The target was a PPC domain-containing protein from Actinomycetota. The site combined a helix, several strands and their neighbouring loops, with hydrophobic patches among charged residues.

Target sequence: MYTRKYKVNRQKVHYVKFDKDTYLLESLTEYAINNKIKTAEISFIGAVQNLNVVYFNQETKEYEDHFFDGGFEVLSGLGNITLFENKPLVHIHISVSDKDGKAFGGHLVNGTKIWLIEAIIKQPTFIGKNYINRYFDEELCLNVWND

Starting antibody Fv: VH: EVQLVQSGPELKKPGASVKVSCKASGYDVFIYDLNWVRQAPGQGLEWMGWIYMYLNKITYADDFKGRFVFSLDTSVSTAYLQISSLKAEDTAVYYCERIYGPPNWGQGTLVTVSS VL: DIQVTQSPSSLSASVGDRVTITCITSTDIGNRLNWYQQKPGKVPKLLISGNRFLEPGVPSRFSGSGSGTDFTLTISSLQPEDVATYYCLQLQIKSGTFGQGTKVEIK

Computed backbone of the complex, before any changes:
Amino acid sequence: MYTRKYKVNRQKVHYVKFDKDTYLLESLTEYAINNKIKTAEISFIGAVQNLNVVYFNQETKEYEDHFFDGGFEVLSGLGNITLFENKPLVHIHISVSDKDGKAFGGHLVNGTKIWLIEAIIKQPTFIGKNYINRYFDEELCLNVWND
Amino acid sequence: EVQLVQSGPELKKPGASVKVSCKASGYDVFIYDLNWVRQAPGQGLEWMGWIYMYLNKITYADDFKGRFVFSLDTSVSTAYLQISSLKAEDTAVYYCERIYGPPNWGQGTLVTVSS
Amino acid sequence: DIQVTQSPSSLSASVGDRVTITCITSTDIGNRLNWYQQKPGKVPKLLISGNRFLEPGVPSRFSGSGSGTDFTLTISSLQPEDVATYYCLQLQIKSGTFGQGTKVEIK
């Protein structure tokens, strides 16, 4: 188990509307870079024009893409921002529904085009300038929280 | 403005190595997936593979496994293609490309391999 | 690797003609197909992503149709500036394949 406990000095809360025809993960990532966000939690809802997600196959330790055409309601987008190689990595799992109300989702990747996204980003600053980092774990074949 | 700027043309002898750079400006290349594409003189486009550091993934097309190595230097927002043991058939223009949102192409790097 | 067969290899048409280019894949790829344009002496340019999304600045006469294994790029009214070679690309996290290209010329 990996844990870190920090005392919060201040918390910034961002309310962000992302516009139609921009890209979801890319926009969140560029927002994090431009606002120097190094540690945060993210939640969002809205609608997308398509969905690009991946699934991590635990037996092969490889990603499988699940790319869907068509407009979807975003039921939840949940995740965090932490550092990987000194850059903010936006880690999002998203769930959507189609026109028939069937729900599905996965690990968000690039190429998902926005209809409208309303996001809340909670960015703590910690006493002592502490941040959470990710490193590649060779057993899991994933970028995980570690030192 | 979003740009991918590649290194200049290279003239090499068979057996040498070459390293093509692709520097991103206006965005961070670390976060976006990046394709490498080859075009031999008078020929079509060939997909060489891609690097997607967000997923810690490098994929090579079958014909490019071995002598072709993709890498990234996040400190200078630059991707690299290294080709070892150059052959005459490696003579081509090499492109870097960002596919997803928004797309962009490098200007291409001509690598010429001749005795 | 997934095979992509693009046809025709070349075509010649008059200004105003409807032009179609097809790509057929060896397996079902959903909508994971992109269309590119390369004008003589220029770098390639993405026209359509996901066989559906027109890139900014691309004229509305370009459209993609089909899904699964059969895909079509349509130019509804060919213009002189459309003289180029067109390529499809199937792209998945584990593989990518360009079609052979279609050279489009004006009669």

H: and L: mark the antibody's heavy and light chains, each numbered sequentially; unprefixed residues belong to the target. All structures and binding effects came from computational predictions, with nothing measured.

## Design 1

Per the model, arginine in place of H:Asn56 and asparagine in place of L:Gly30 moved binding upward. H:Asn56 had touched Phe136, whereas the longer, positive arginine lay against Phe84 and formed a salt bridge with Glu85, plausibly the main benefit. L:Asn30 only grazed Phe67. This became the baseline.

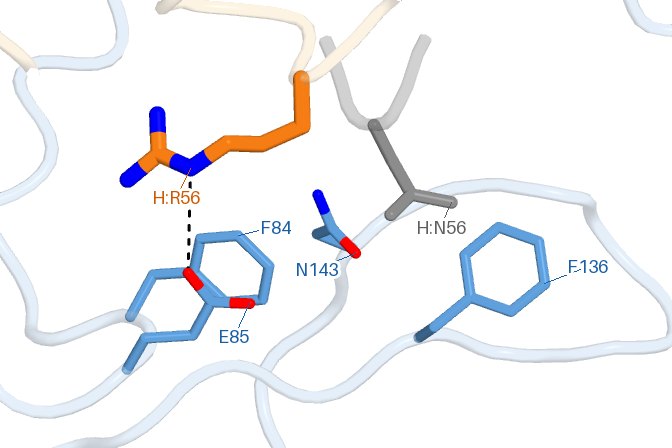
Arginine in place of H:Asn56 near Phe84 and Glu85, with the old side chain gray, the new one orange and target residues blue. Throughout, dashed lines are the polar contacts of just the one model drawn; some don't hold up in repeat predictions, and the text doesn't count them.

## Design 2

Phenylalanine in place of H:Tyr32 and proline in place of L:Phe53 impaired predicted binding. Without its hydroxyl, H:Phe32 kept Glu26 but lost the hydrogen bond to Glu30. Proline surrendered most of the aromatic ring's contact with Gln49, Asn50 and Lys113. Either loss could have mattered.

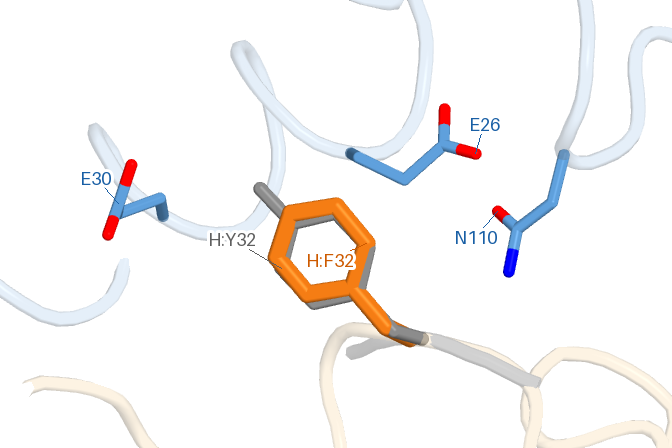
Phenylalanine in place of H:Tyr32, with Glu26 and Glu30.

## Design 3

Lysine in place of H:Tyr27, serine in place of H:Leu55 and leucine in place of L:Ile93 brought a predicted impairment. Lysine gained a salt bridge to Glu30, and leucine traded Phe67 for Tyr63 and a backbone hydrogen bond to Asp65. The small serine lost H:Leu55's hydrophobic contact with Tyr63, perhaps outweighing those gains.

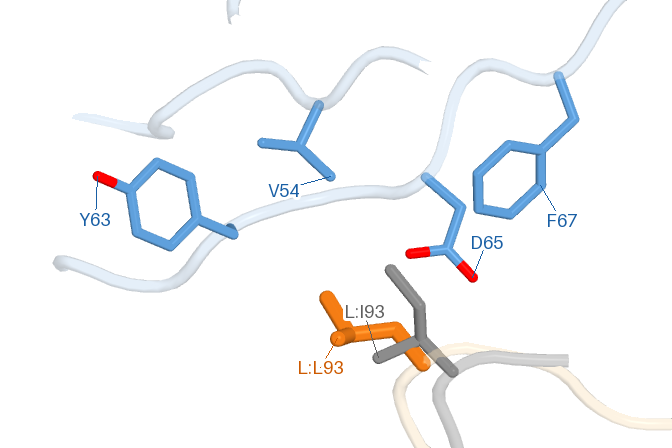
Leucine in place of L:Ile93, with Tyr63, Asp65 and Phe67.

## Design 4

With glutamine in place of H:Tyr52 and leucine in place of L:Ile93, modelled binding rose. Glutamine gave up Val109, and leucine shifted from Phe67 toward Glu64. The benefit may have been indirect: H:Leu55 reached Val109, L:Asn30 bonded to Phe67's backbone, and L:Arg32 paired with Asp65. Both changes entered the baseline.

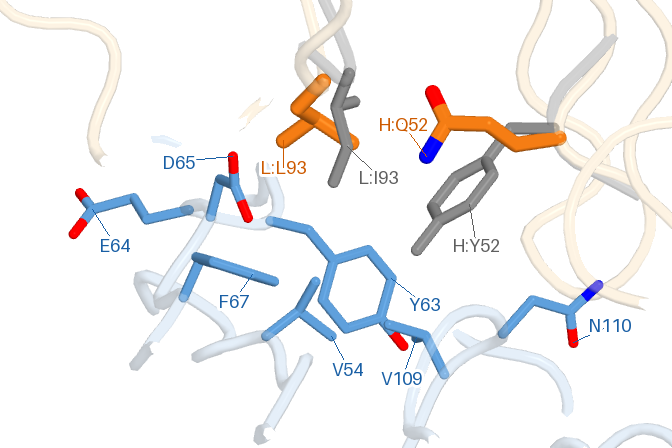
Glutamine in place of H:Tyr52 and leucine in place of L:Ile93, with Asp65, Phe67 and Val109.

## Design 5

Isoleucine in place of H:Tyr54 and tryptophan in place of L:Phe53 left predicted binding about level. Isoleucine kept only Leu25, losing tyrosine's hydrogen bonds to His107 and the Val90 backbone. Tryptophan added a hydrogen bond to Gln49 and contact with Asn50, possibly compensating. The baseline stayed.

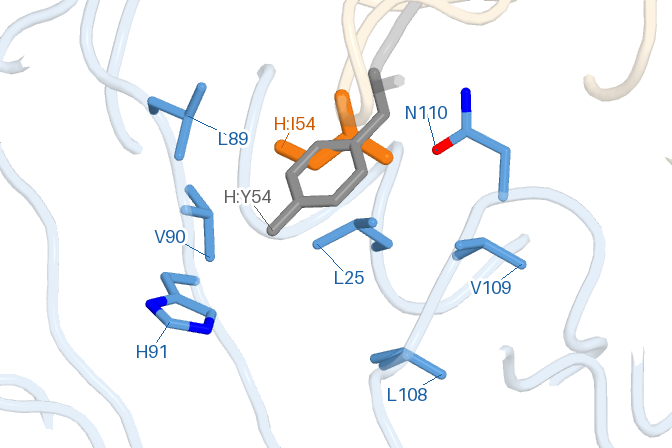
Isoleucine in place of H:Tyr54, with Leu25, Leu89 and Val90.

## Design 6

Valine in place of H:Tyr27 and leucine in place of H:Ile31 gave a large predicted impairment. Position H:27 made little contact either way. Leucine reached Thr29 but lost Glu26, Ile33 and the backbone hydrogen bond to Asn110, suggesting that its different branching fitted poorly against the helix.

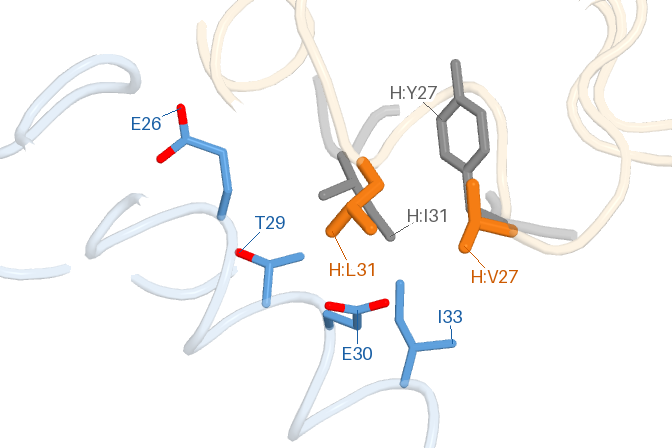
Valine in place of H:Tyr27 and leucine in place of H:Ile31, with Glu26, Thr29, Glu30 and Ile33.

## Design 7

Per the model, glutamate in place of H:Asp28, valine in place of H:Ile31 and isoleucine in place of H:Leu55 raised binding. Glutamate preserved the Lys87 salt bridge. Valine, beta-branched like isoleucine, traded Ile33 for Thr29 and kept the Asn110 bond, while H:Ile55 retained only Tyr63. Nearby, H:Tyr32 bonded to Glu30 and H:Gln52 to Asp65, hinting at better overall seating. All three changes joined the baseline.

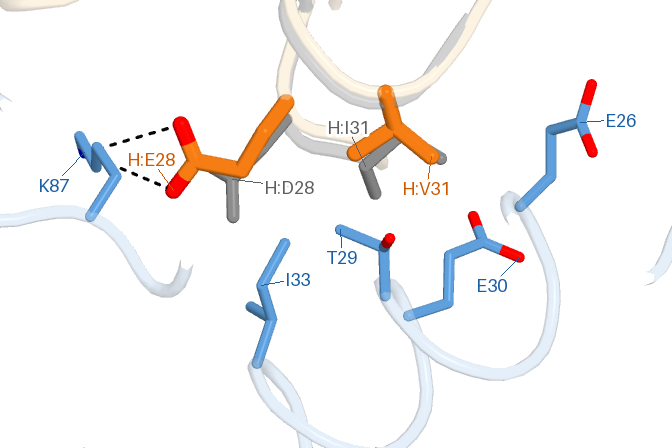
Glutamate in place of H:Asp28 and valine in place of H:Ile31, with Glu26, Thr29, Glu30 and Lys87.

## Design 8

Glutamate in place of H:Asp33 and arginine in place of H:Gly101 sharply weakened predicted binding. Glutamate gained a hydrogen bond to Asn110, and arginine leaned on Tyr23, which glycine had only brushed. However, H:Phe30 and H:Val31 lost helix contacts, so the added bulk may have unseated their loop.

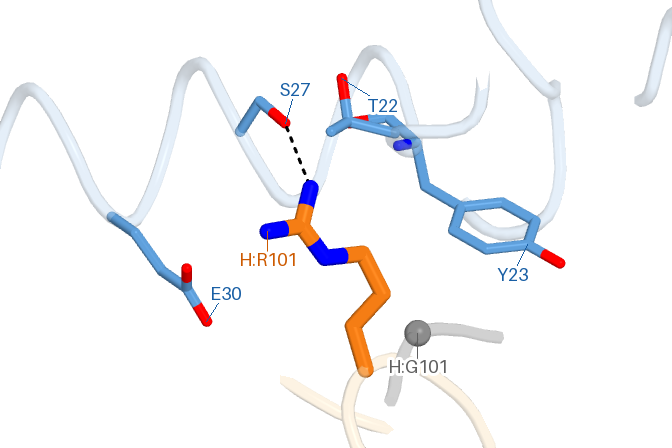
Arginine in place of H:Gly101, with Tyr23 and Glu30.

## Design 9

Phenylalanine in place of H:Tyr54 and tryptophan in place of H:Arg56 produced a predicted decline. Lacking the hydroxyl, the ring lost its bonds to Val90 and His107 and moved toward Val54 and Val109. Tryptophan touched Phe84 but could not replace the Glu85 salt bridge. Hydrophobic contact apparently did not repay those polar losses.

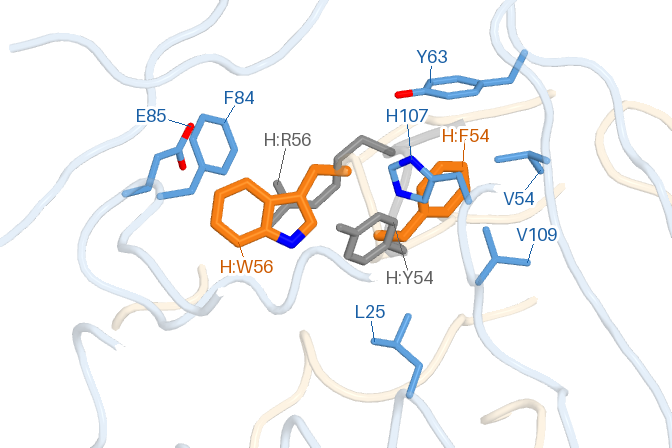
Phenylalanine in place of H:Tyr54 and tryptophan in place of H:Arg56, with Phe84, Glu85 and His107.

## Design 10

With aspartate in place of H:Tyr54 and aspartate in place of H:Gly101, modelled binding fell steeply. H:Asp54 touched Leu25 and Val109 without tyrosine's hydrogen bonds, H:Asp101 pressed against Tyr23, and the Lys87 salt bridge disappeared. As in design 8, filling the glycine position may have been costly.

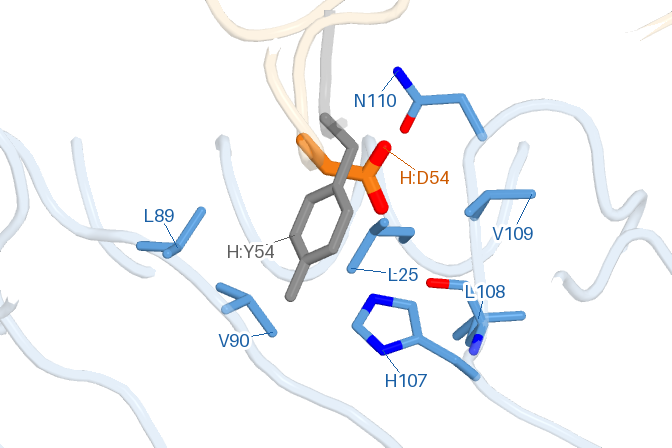
Aspartate in place of H:Tyr54, with Leu25, Val90 and His107.

## Design 11

Methionine in place of H:Glu28, tyrosine in place of H:Val31 and glutamate in place of H:Tyr54 reduced predicted binding. Methionine could not pair with Lys87, the bulky tyrosine left Glu26 and Glu30 for Ile33 and Pro88's backbone, and glutamate kept only Leu89. The antibody also shifted position, obscuring individual effects.

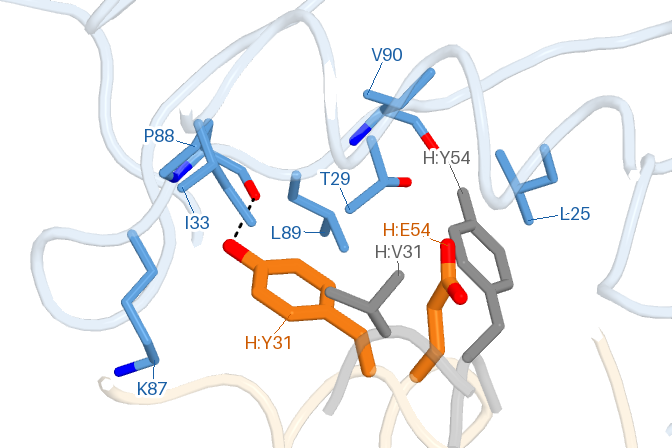
Tyrosine in place of H:Val31 and glutamate in place of H:Tyr54, with Ile33, Pro88 and Leu89.

## Design 12

Serine in place of H:Arg56, glutamate in place of H:Lys57 and isoleucine in place of L:Arg52 brought a severe predicted loss. Their respective salt bridges to Glu85, Asp65 and Asp69 vanished, along with L:Arg52's bond to the Gln49 backbone. Stripping positive charge opposite these acids was the likely cause.

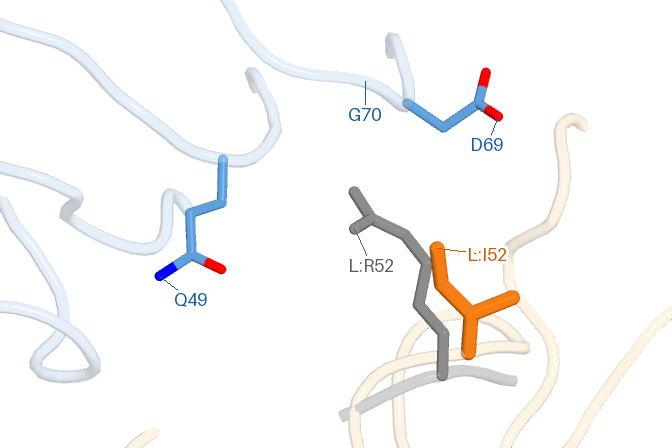
Isoleucine in place of L:Arg52, with Gln49 and Asp69.

## Design 13

Per the model, histidine in place of H:Glu28 and phenylalanine in place of L:Asn30 drove binding far downward. Histidine kept Ile33 but lost the Lys87 salt bridge. Phenylalanine lost the hydrogen bond to Phe67's backbone and merely skimmed the surface. Both rings seemed poor substitutes for polar partners.

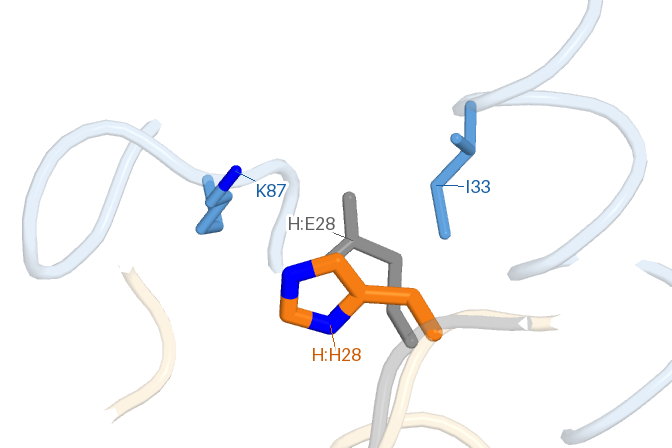
Histidine in place of H:Glu28, with Ile33 and Lys87.

## Design 14

Isoleucine in place of H:Gln52 and histidine in place of H:Tyr100 impaired predicted binding. The nonpolar isoleucine lost the hydrogen bond to Asp65. Histidine still met Asn110 and Gly111 but missed Tyr23, perhaps because its ring was smaller.

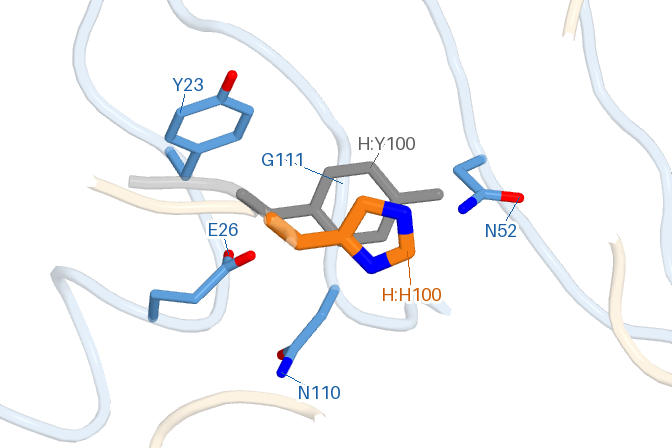
Histidine in place of H:Tyr100, with Tyr23, Asn110 and Gly111.

## Design 15

Alanine in place of H:Asp33 and tyrosine in place of L:Phe53 gave a predicted setback. Tyrosine kept the ring's contacts and added a bond to Gln49's backbone. Alanine hardly reached Asn110, while H:Gln52 lost Asp65 and H:Tyr54 lost His107, so the cost may have lain on the heavy-chain side.

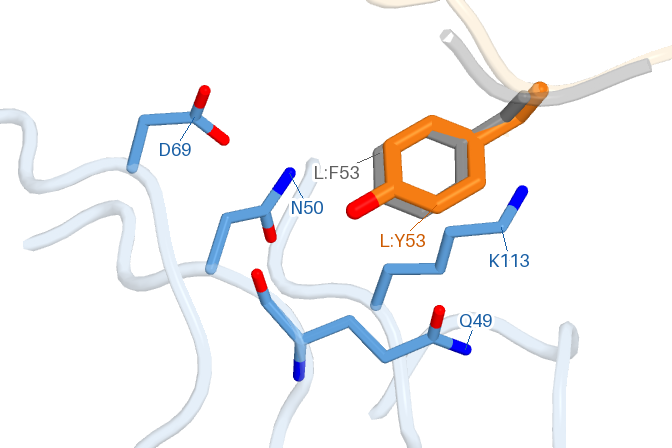
Tyrosine in place of L:Phe53, with Gln49 and Lys113.

## Design 16

With tyrosine in place of H:Phe30 and aspartate in place of H:Tyr54, modelled binding held roughly steady. H:Tyr30 retained Thr29, Ile33 and Lys87 and added a bond to Pro88's backbone, possibly offsetting the bonds lost at H:54. Aspartate there was therefore unlikely to explain design 10 alone.

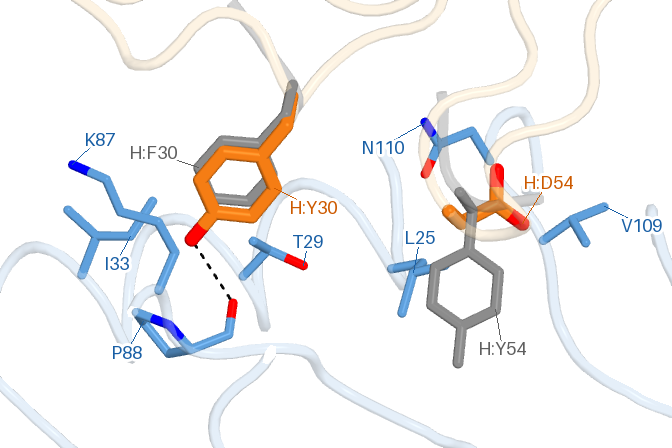
Tyrosine in place of H:Phe30 and aspartate in place of H:Tyr54, with Leu25, Ile33 and Pro88.

## What the predictions favored

Design 7, carrying the changes from designs 1 and 4, was best overall. It had a confidently modelled interface and far better predicted binding than the start.

Final sequence: VH: EVQLVQSGPELKKPGASVKVSCKASGYEVFVYDLNWVRQAPGQGLEWMGWIQMYIRKITYADDFKGRFVFSLDTSVSTAYLQISSLKAEDTAVYYCERIYGPPNWGQGTLVTVSS VL: DIQVTQSPSSLSASVGDRVTITCITSTDINNRLNWYQQKPGKVPKLLISGNRFLEPGVPSRFSGSGSGTDFTLTISSLQPEDVATYYCLQLQLKSGTFGQGTKVEIK

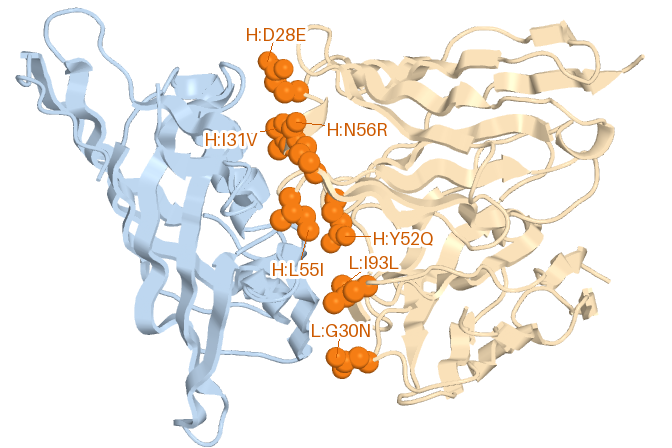
The final complex, with the target pale blue, the antibody pale orange and changed side chains as orange spheres.

Because changes came in groups, individual preferences remained inferences. The predictions favored complementary charges around the site: an acid at H:28 for Lys87, and basic residues at H:56, H:57 and L:52 for Glu85, Asp65 and Asp69. Along the helix, they favored an aromatic at H:30, a compact beta-branched residue at H:31 and tyrosine at H:32.

Elsewhere they favored hydrogen-bonding amides at H:52 and L:30, a hydrophobic side chain at H:55 against Tyr63, an aromatic at L:53 and tyrosine at H:100. Tyrosine at H:54 suited its partly hydrophobic, partly polar surroundings, though it was replaceable when another ring gained a hydrogen bond. The changes to avoid were those that removed salt bridges, put leucine or tyrosine at H:31, or replaced H:Gly101 with a charged residue.